# Refining a minibinder against Bacillus serine O-acetyltransferase

The binder covers a surface of Bacillus serine O-acetyltransferase made mostly of strands and loops. The strands offer a tryptophan, aliphatic side chains, threonine hydroxyls and backbone groups, while an adjoining loop presents leucine and isoleucine among polar residues.

Target sequence: HILYKLDIPLMPRLMSEYAHSKTGIDIHPGAKIDTNFFIDHGTGIVIGQTSIIGKNVKIYQGVTLGALSIKNSNKYNQTEKQRHPTIEDDVTIYAGATILGGDTIIGRGTVIGGNVWVTKSIPSYSKVVNLPNIQIQSSRL

The 90-residue binder meets this surface with helices 3, 4 and 5 and their neighboring loops.

Starting design: SEEKVRILASLFKEIAKEEGLENALEVLSQMYEAADDDELMEKRVEFVQEKGLQNIFRRVLRAIDKLDIDAEEFKKAFELFKKEVKEENQ

Predicted structure:
């Protein structure tokens, strides 16, 4: 449907790699993806049905563009409701990041760091990173 | 559909085997309570992250998207999973 109307420069390469080795790349054909979409190390990626991806977006392995909630089939607007994020132009999403929700917009030029979880919109030209805490507990026995 | 429910329940069992039954039950219970509620689900993401169980949550969310699961199907899959776990302990 909508996927067949989009040019995705990496799709033939991904199909070839899938044929030679089974990859965990699941891009729903309903996703709206603009030009120059690049997937690096395309393993473990999920892009949900109502995702909107702008131009020059780069995504690394293990990235999830998902719904925040579980759909309710009794809603009239379910087939047209956006439940997955919007990724604006020039965004880079590093490995293992999880971005959820149809109201979530990742602004132009933003960089999403590895393994970051995002459930709210991020302004343009931002850098979102985890600040990891390491707690070391030693046993004396 | 019934097939989706069975597939999802099978995934829940796989997660329980890999991550521990208690951990799987906690995450699935949180999602069960929030299945129909976007705002509550967002808070459950935060709660699960505090416990370090976010990988389970992500696996379940990804399966829900891939299988096009609705809230009723999710709840049925969780009930089926709990039933099968109880039967295996007999």
């Amino acid at each position: 449907h909508i996927l067949y109307k989009l040019d995705i420069p990496l799709m033939p390469r991904l199909m070839s790699e899938y044929a030679h080795s089974k990859t965990g790349i699941d891009i729903h054909p309903g996703a709206k993806i603009d030009t120059n979409f690049f997937i690096d190390h395309g393993t473990g990626i999920v892009i949900g049905q109502t995702s909107i991806i702008g131009k020059n977006v780069k995504i690394y392995q293990g990235v999830t563009l998902g719904a925040l909630s579980i759909k309710n089939s009794n809603k009239y607007n379910q087939t047209e409701k956006q439940r997955h994020p919007t990724i604006e132009d020039d965004v880079t999403i590093y490995a293992g990041a999880t971005i959820l929700g149809g109201d979530t917009i990742i602004g132009r030029g933003t960089v999403i760091g590895g393994n970051v979880w995002v459930t709210k919109s991020i302004p343009s030209y931002s850098k979102v990173v985890n600040l990891p805490n390491i707690q070391i507990q030693s046993s004396r026995l | 559909s019934e097939e989706k429910v069975r597939i999802l329940a099978s995934l829940f069992k796989e997660i329980a085997k890999e991550e521990g039954l208690e951990n799987a039950l906690e995450v699935l219970s949180q999602m069960y309570e929030a299945a129909d509620d976007d705002e509550l689900m967002e808070k459950r993401v935060e709660f699960v992250q505090e416990k370090g169980l976010q990988n389970i949550f992500r696996r379940v969310l990804r399966a829900i998207d891939k299988l096009d699961i609705d809230a009723e199907e999710f709840k049925k899959a969780f009930e089926l999973f709990k039933k099968e776990v109880k039967e295996e302990n007999q």

All structures and binding effects here are computed, not measured, and may be mistaken. Each trial modifies the template, the best design so far. Residues belong to the binder unless identified as the target's.

## Trial 1: D65L

The D65L variant is predicted to bind better than the starting template. On helix 4, aspartate hydrogen-bonds to target H84; leucine gives up that bond and rests against target V46 and G66. Covering this nonpolar patch plausibly outweighs the loss, although neighboring contacts also shift. D65L is carried forward.

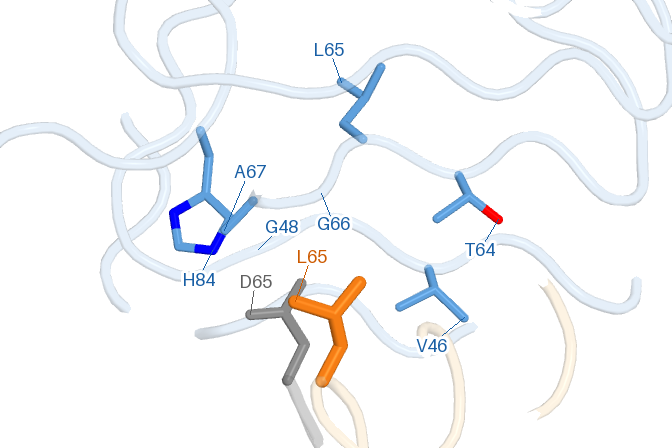
D65L, with the old side chain in gray, the new in orange and target residues, including V46, G66 and H84, in blue. Each close-up shows one of several predicted models, with close polar atoms joined by dashes; some don't hold up in repeat predictions, and the text doesn't count them.

## Trial 2: R62H, I64V and K66L

For this variant, predicted binding deteriorates. All three replacements lie on helix 4. H62 keeps a hydrogen bond to target T64 but loses arginine's bond to the backbone of target G44. V64 still touches target I70, while L66 retains target D26 and loses target V46. Histidine's shorter reach may matter, but its effect is not isolated. The template stays.

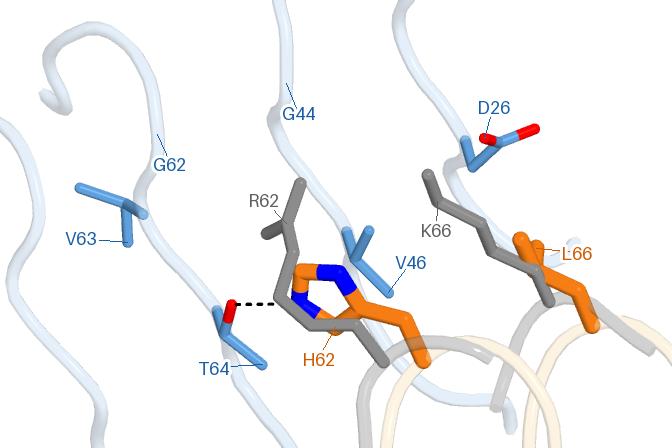
R62H and K66L near target D26, G44, V46 and T64.

## Trial 3: E42D, F57I and F74Y

The expectation is that these replacements greatly weaken binding. On helix 3, the shorter D42 keeps the salt bridge to target K120 but loses packing and a hydrogen bond with target T119. I57 on helix 4 still meets target W117, and Y74 on helix 5 still meets target I70. Lost aromatic surface at 57 or an awkwardly placed hydroxyl at 74 could contribute, but the contacts do not explain so large a decline. None is kept.

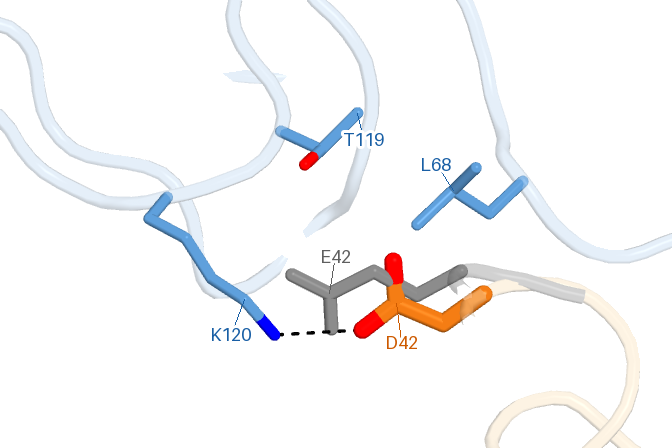
E42D beside target L68, T119 and K120.

## Trial 4: Q49M, R62Y and K66R

The binder bearing these replacements is modelled as holding the target far less well than the template. M49, on helix 3, preserves contact with target W117. Y62 lies against target V46 but forfeits the hydrogen bonds to target G44 and T64, and R66 leaves target V46 and only grazes target D26. A rigid ring probably cannot reproduce arginine's reach to two acceptors, though position 66 may share the cost. The template is unchanged.

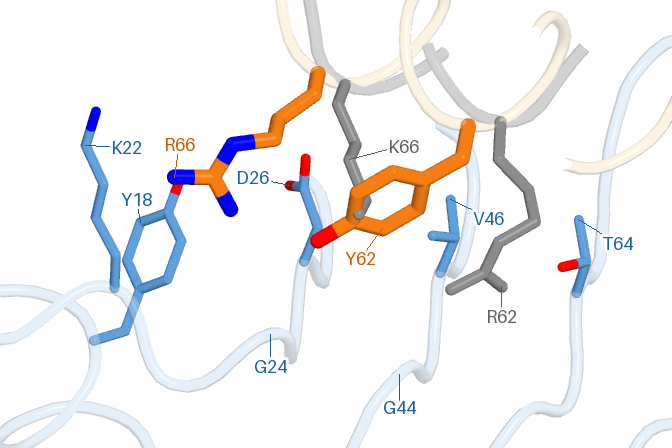
R62Y and K66R with target D26, G44, V46 and T64.

## Trial 5: R58K, D70Y and A71R

In the prediction, this variant looks like a better binder than the template. K58, on helix 4, keeps hydrogen bonds to target G62, G96 and T98, losing the one to target T64. In the loop before helix 5, Y70 trades a hydrogen bond with target S73 for contact with target N72. R71 preserves the backbone pairing with target K71 and adds packing and a hydrogen bond at target I70.

A closer fit to the target loop may explain the gain, but no single replacement can be credited. All three enter the template.

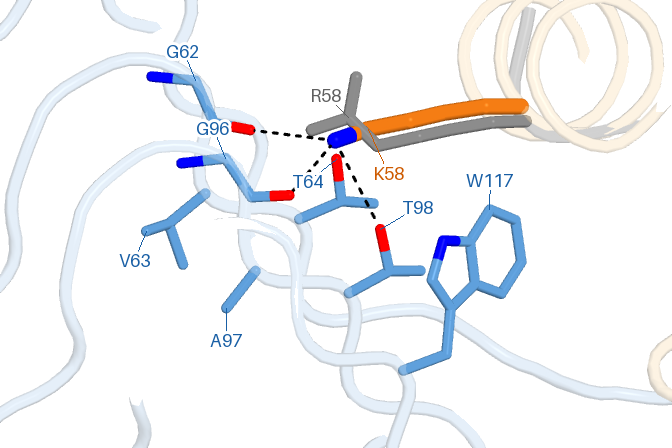
R58K among target G62, T64, G96, T98 and W117.

## Trial 6: L65E

For the L65E variant, computed binding improves. Glutamate retains leucine's contacts with target V46 and G66 and adds hydrogen bonds to target H84 and the backbone of target A67. One methylene longer than the original aspartate, it appears to combine two jobs: its stem packs while its carboxylate reaches polar partners. E65 is carried forward.

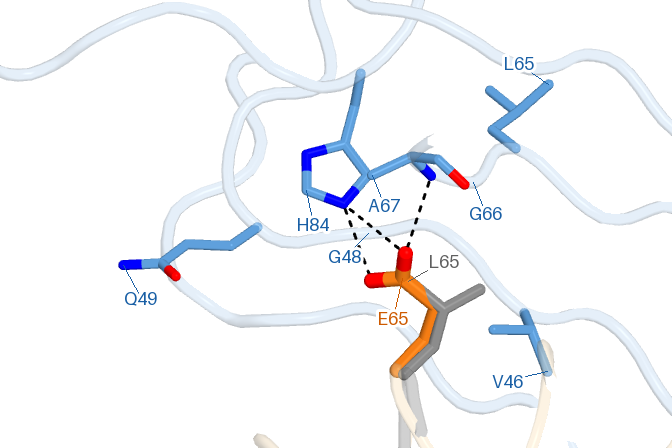
L65E with target V46, G66, A67 and H84.

## Trial 7: A35Y

A35Y is expected to weaken binding. This loop position keeps its backbone hydrogen bond to target I70 but no longer packs against it, and binder R71 also loses its contacts with that isoleucine. The bulky ring may disturb a fit that accommodates a methyl group. The template keeps alanine.

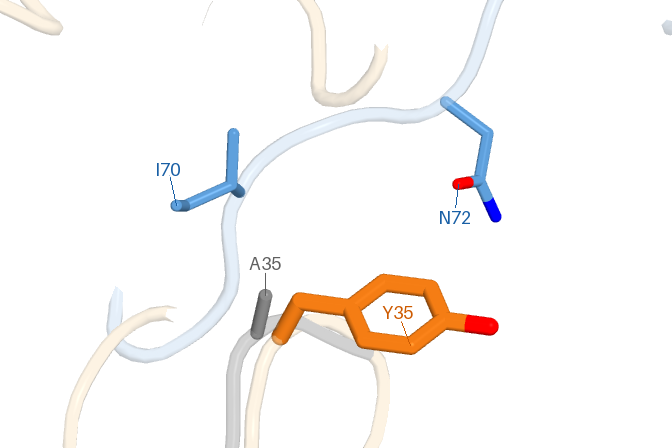
A35Y beside target I70 and N72.

## Trial 8: E65I, K66E and D68Q

With these replacements, the binder is predicted to hold the target less well than the template. I65 touches target V46 but cannot make glutamate's hydrogen bonds. E66 brings negative charge close to target D26. In the following loop, Q68 keeps a hydrogen bond to target H28 but loses the salt bridge to target K71. Each change is a plausible cost, and none is retained.

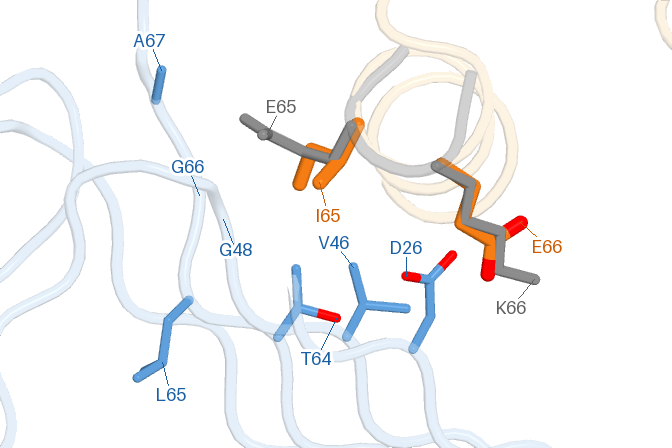
E65I and K66E near target D26, V46, G66 and A67.

## Trial 9: Y70E

As modelled, the Y70E variant looks neither better nor worse than the template. Tyrosine lies along target K71, N72 and S73, whereas glutamate forms a salt bridge with that lysine and hydrogen bonds with that serine. Polar bonds may offset the lost ring contacts, or the side chain may matter little. Y70 stays.

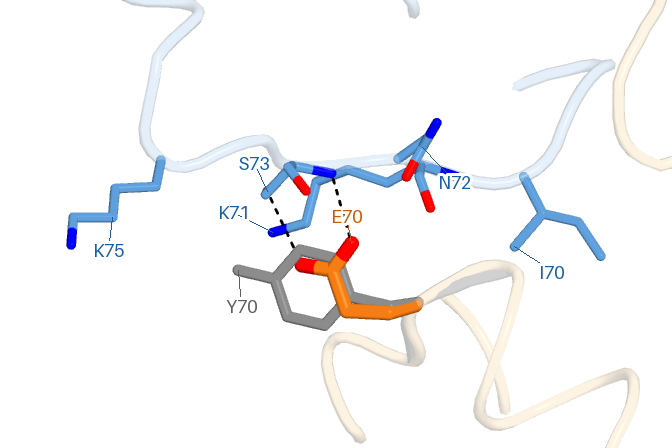
Y70E alongside target K71, N72 and S73.

## Trial 10: D38S

For the D38S variant, predicted binding is essentially unchanged. Serine, on helix 3, still touches target L68 but drops aspartate's hydrogen bonds to target S69. These bonds may offer little net benefit, since water can satisfy the same groups. The template retains D38.

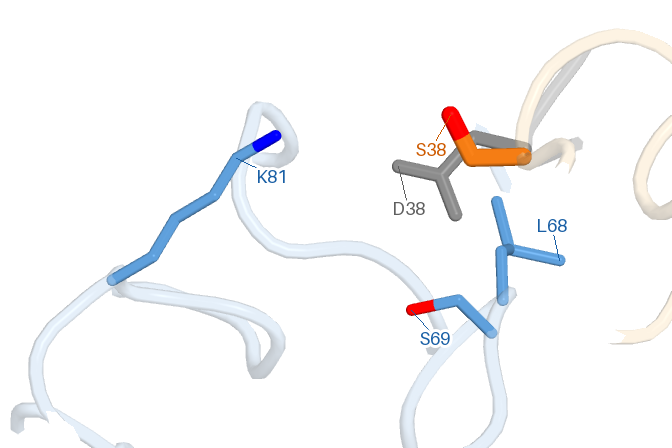
D38S near target L68, S69 and K81.

## Trial 11: I69Y

The prediction is that I69Y leaves binding about the same. Either side chain at this loop position only brushes target I70 and K71, so the larger ring apparently finds no useful new surface. I69 remains.

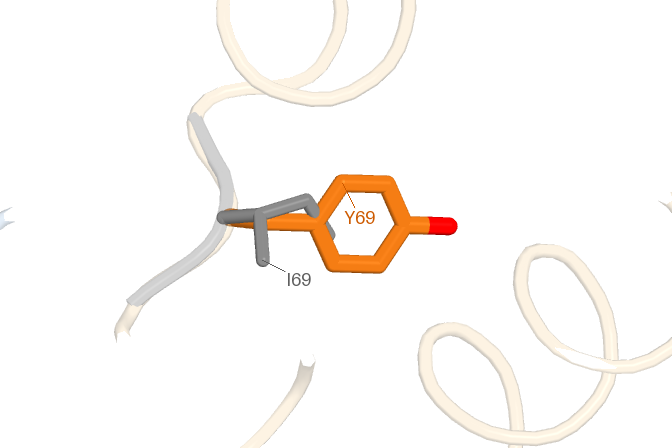
I69Y, with no target residue close enough to be drawn.

## Trial 12: E42S, F57M and L61V

The binder bearing these replacements is computed to hold the target about as well as the template. S42 keeps contact with target L68 and a hydrogen bond to target T119 but loses the salt bridge to target K120. M57 still meets target W117, while V61, on helix 4, largely withdraws from target L100. The salt bridge and aromatic ring seem dispensable in this combination, though new contact between V45 and target T119 may compensate. The template stands.

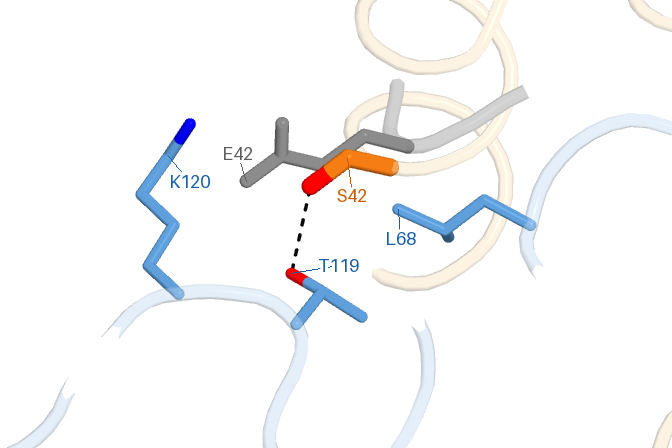
E42S with target L68, T119 and K120.

## Trial 13: Y70G

The Y70G variant looks comparable to the template in predicted binding. Removing the ring leaves only glancing contact with the target loop, but the backbones of binder R71 and E72 gain hydrogen bonds to target S73. Together with Y70E, this suggests that position 70 needs no particular side chain. Glycine is not adopted.

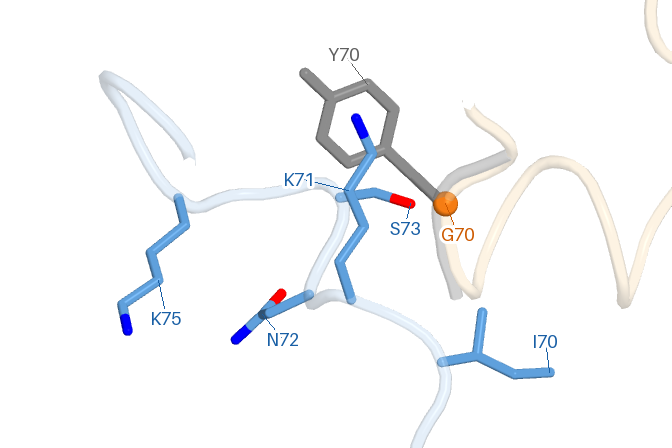
Y70G beside target I70, K71, N72 and S73.

## Trial 14: E42H, L61E and E72A

For this variant, modelled binding deteriorates. H42 exchanges its bonds to target T119 and K120 for a hydrogen bond to target D103. E61 leaves target L100 for the backbone of target A67, and A72, on helix 5, loses the bond to target S73. Placing a charge at a formerly hydrophobic contact may be costly, but the three effects cannot be separated. None is carried forward.

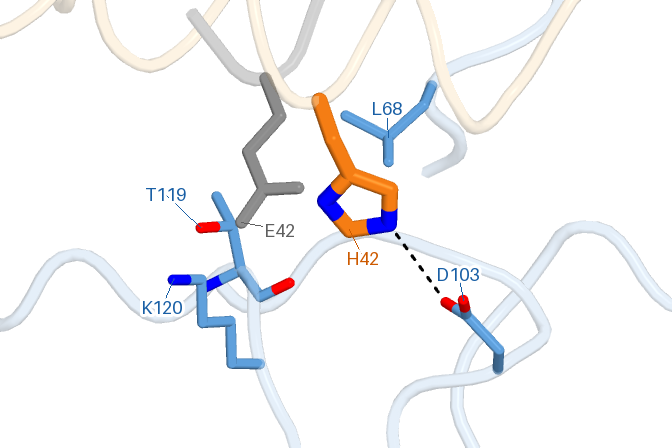
E42H among target L68, D103, T119 and K120.

## Trial 15: F74I

F74I is predicted to weaken binding. Isoleucine still touches target I70, but binder R71 loses its packing and hydrogen bond there. The flat phenyl ring may support the fit around this target residue better than a shorter, branched side chain. F74 stays.

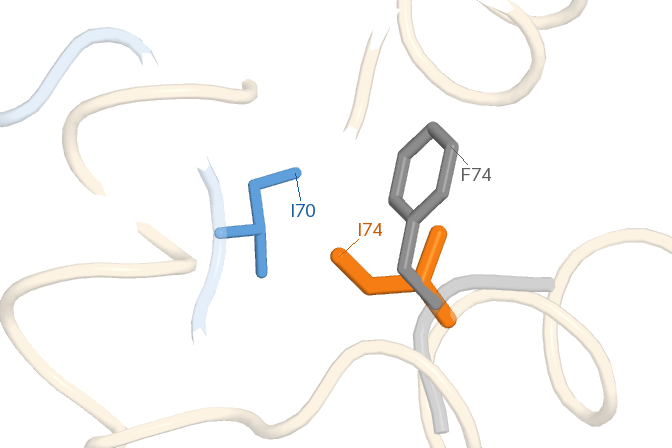
F74I against target I70.

## Trial 16: D36Y, Y70N and R71F

This binder is expected to hold the target about as well as the template. In their loops, Y36 gains contact with target N72 while N70 loses it. F71 keeps the backbone pairing with target K71 but lacks arginine's contacts with target I70. Those contacts therefore seem inessential here, and their loss may not by itself explain trials 7 and 15. The template is retained.

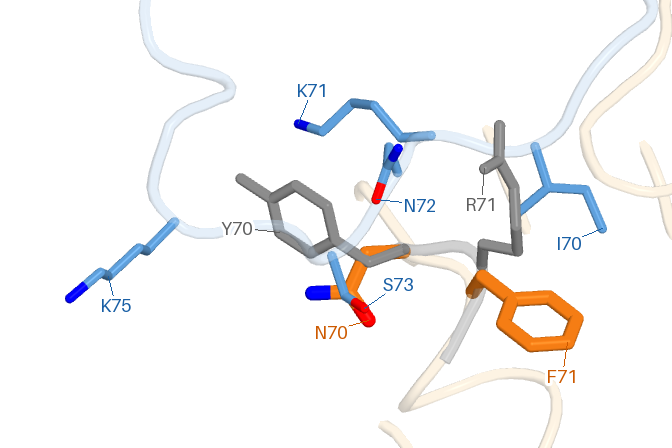
Y70N and R71F near target I70, K71, N72 and S73.

## The final design and what the target favors

The best design is the template from trial 6, which carries R58K, D65E, D70Y and A71R relative to the start. It is predicted to bind far better than the starting design, with a confidently modelled interface.

Final sequence: SEEKVRILASLFKEIAKEEGLENALEVLSQMYEAADDDELMEKRVEFVQEKGLQNIFKRVLRAIEKLDIYREEFKKAFELFKKEVKEENQ

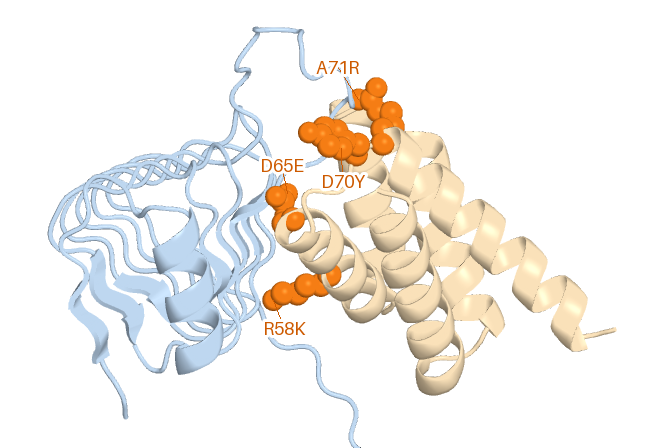
The final complex, with the target pale blue, the binder pale orange and the side chains that differ from the start as orange spheres.

The predictions favor long polar side chains along helix 4. The clearest case is glutamate at 65, which covers target V46 and G66 while bonding to target A67 and H84. Grouped replacements lend less direct support to lysine at 58, arginine at 62 reaching target G44 and T64, and lysine at 66 beside target D26.

Around target I70, the favored arrangement has a small residue at 35 and phenylalanine at 74, with backbone hydrogen bonds from 35 and 71 holding the target loop. M41 covers target L68, and V45, Q49, Q54 and F57 surround target W117. Position 42 fares best with side chains that hydrogen-bond to target T119, while 38, 69 and 70 tolerate the replacements tried.

The predictions disfavor tyrosine at 35 and isoleucine at 74. More tentatively, because these changes come in groups, they also argue against rings at 62 and negative charge at 61 or 66.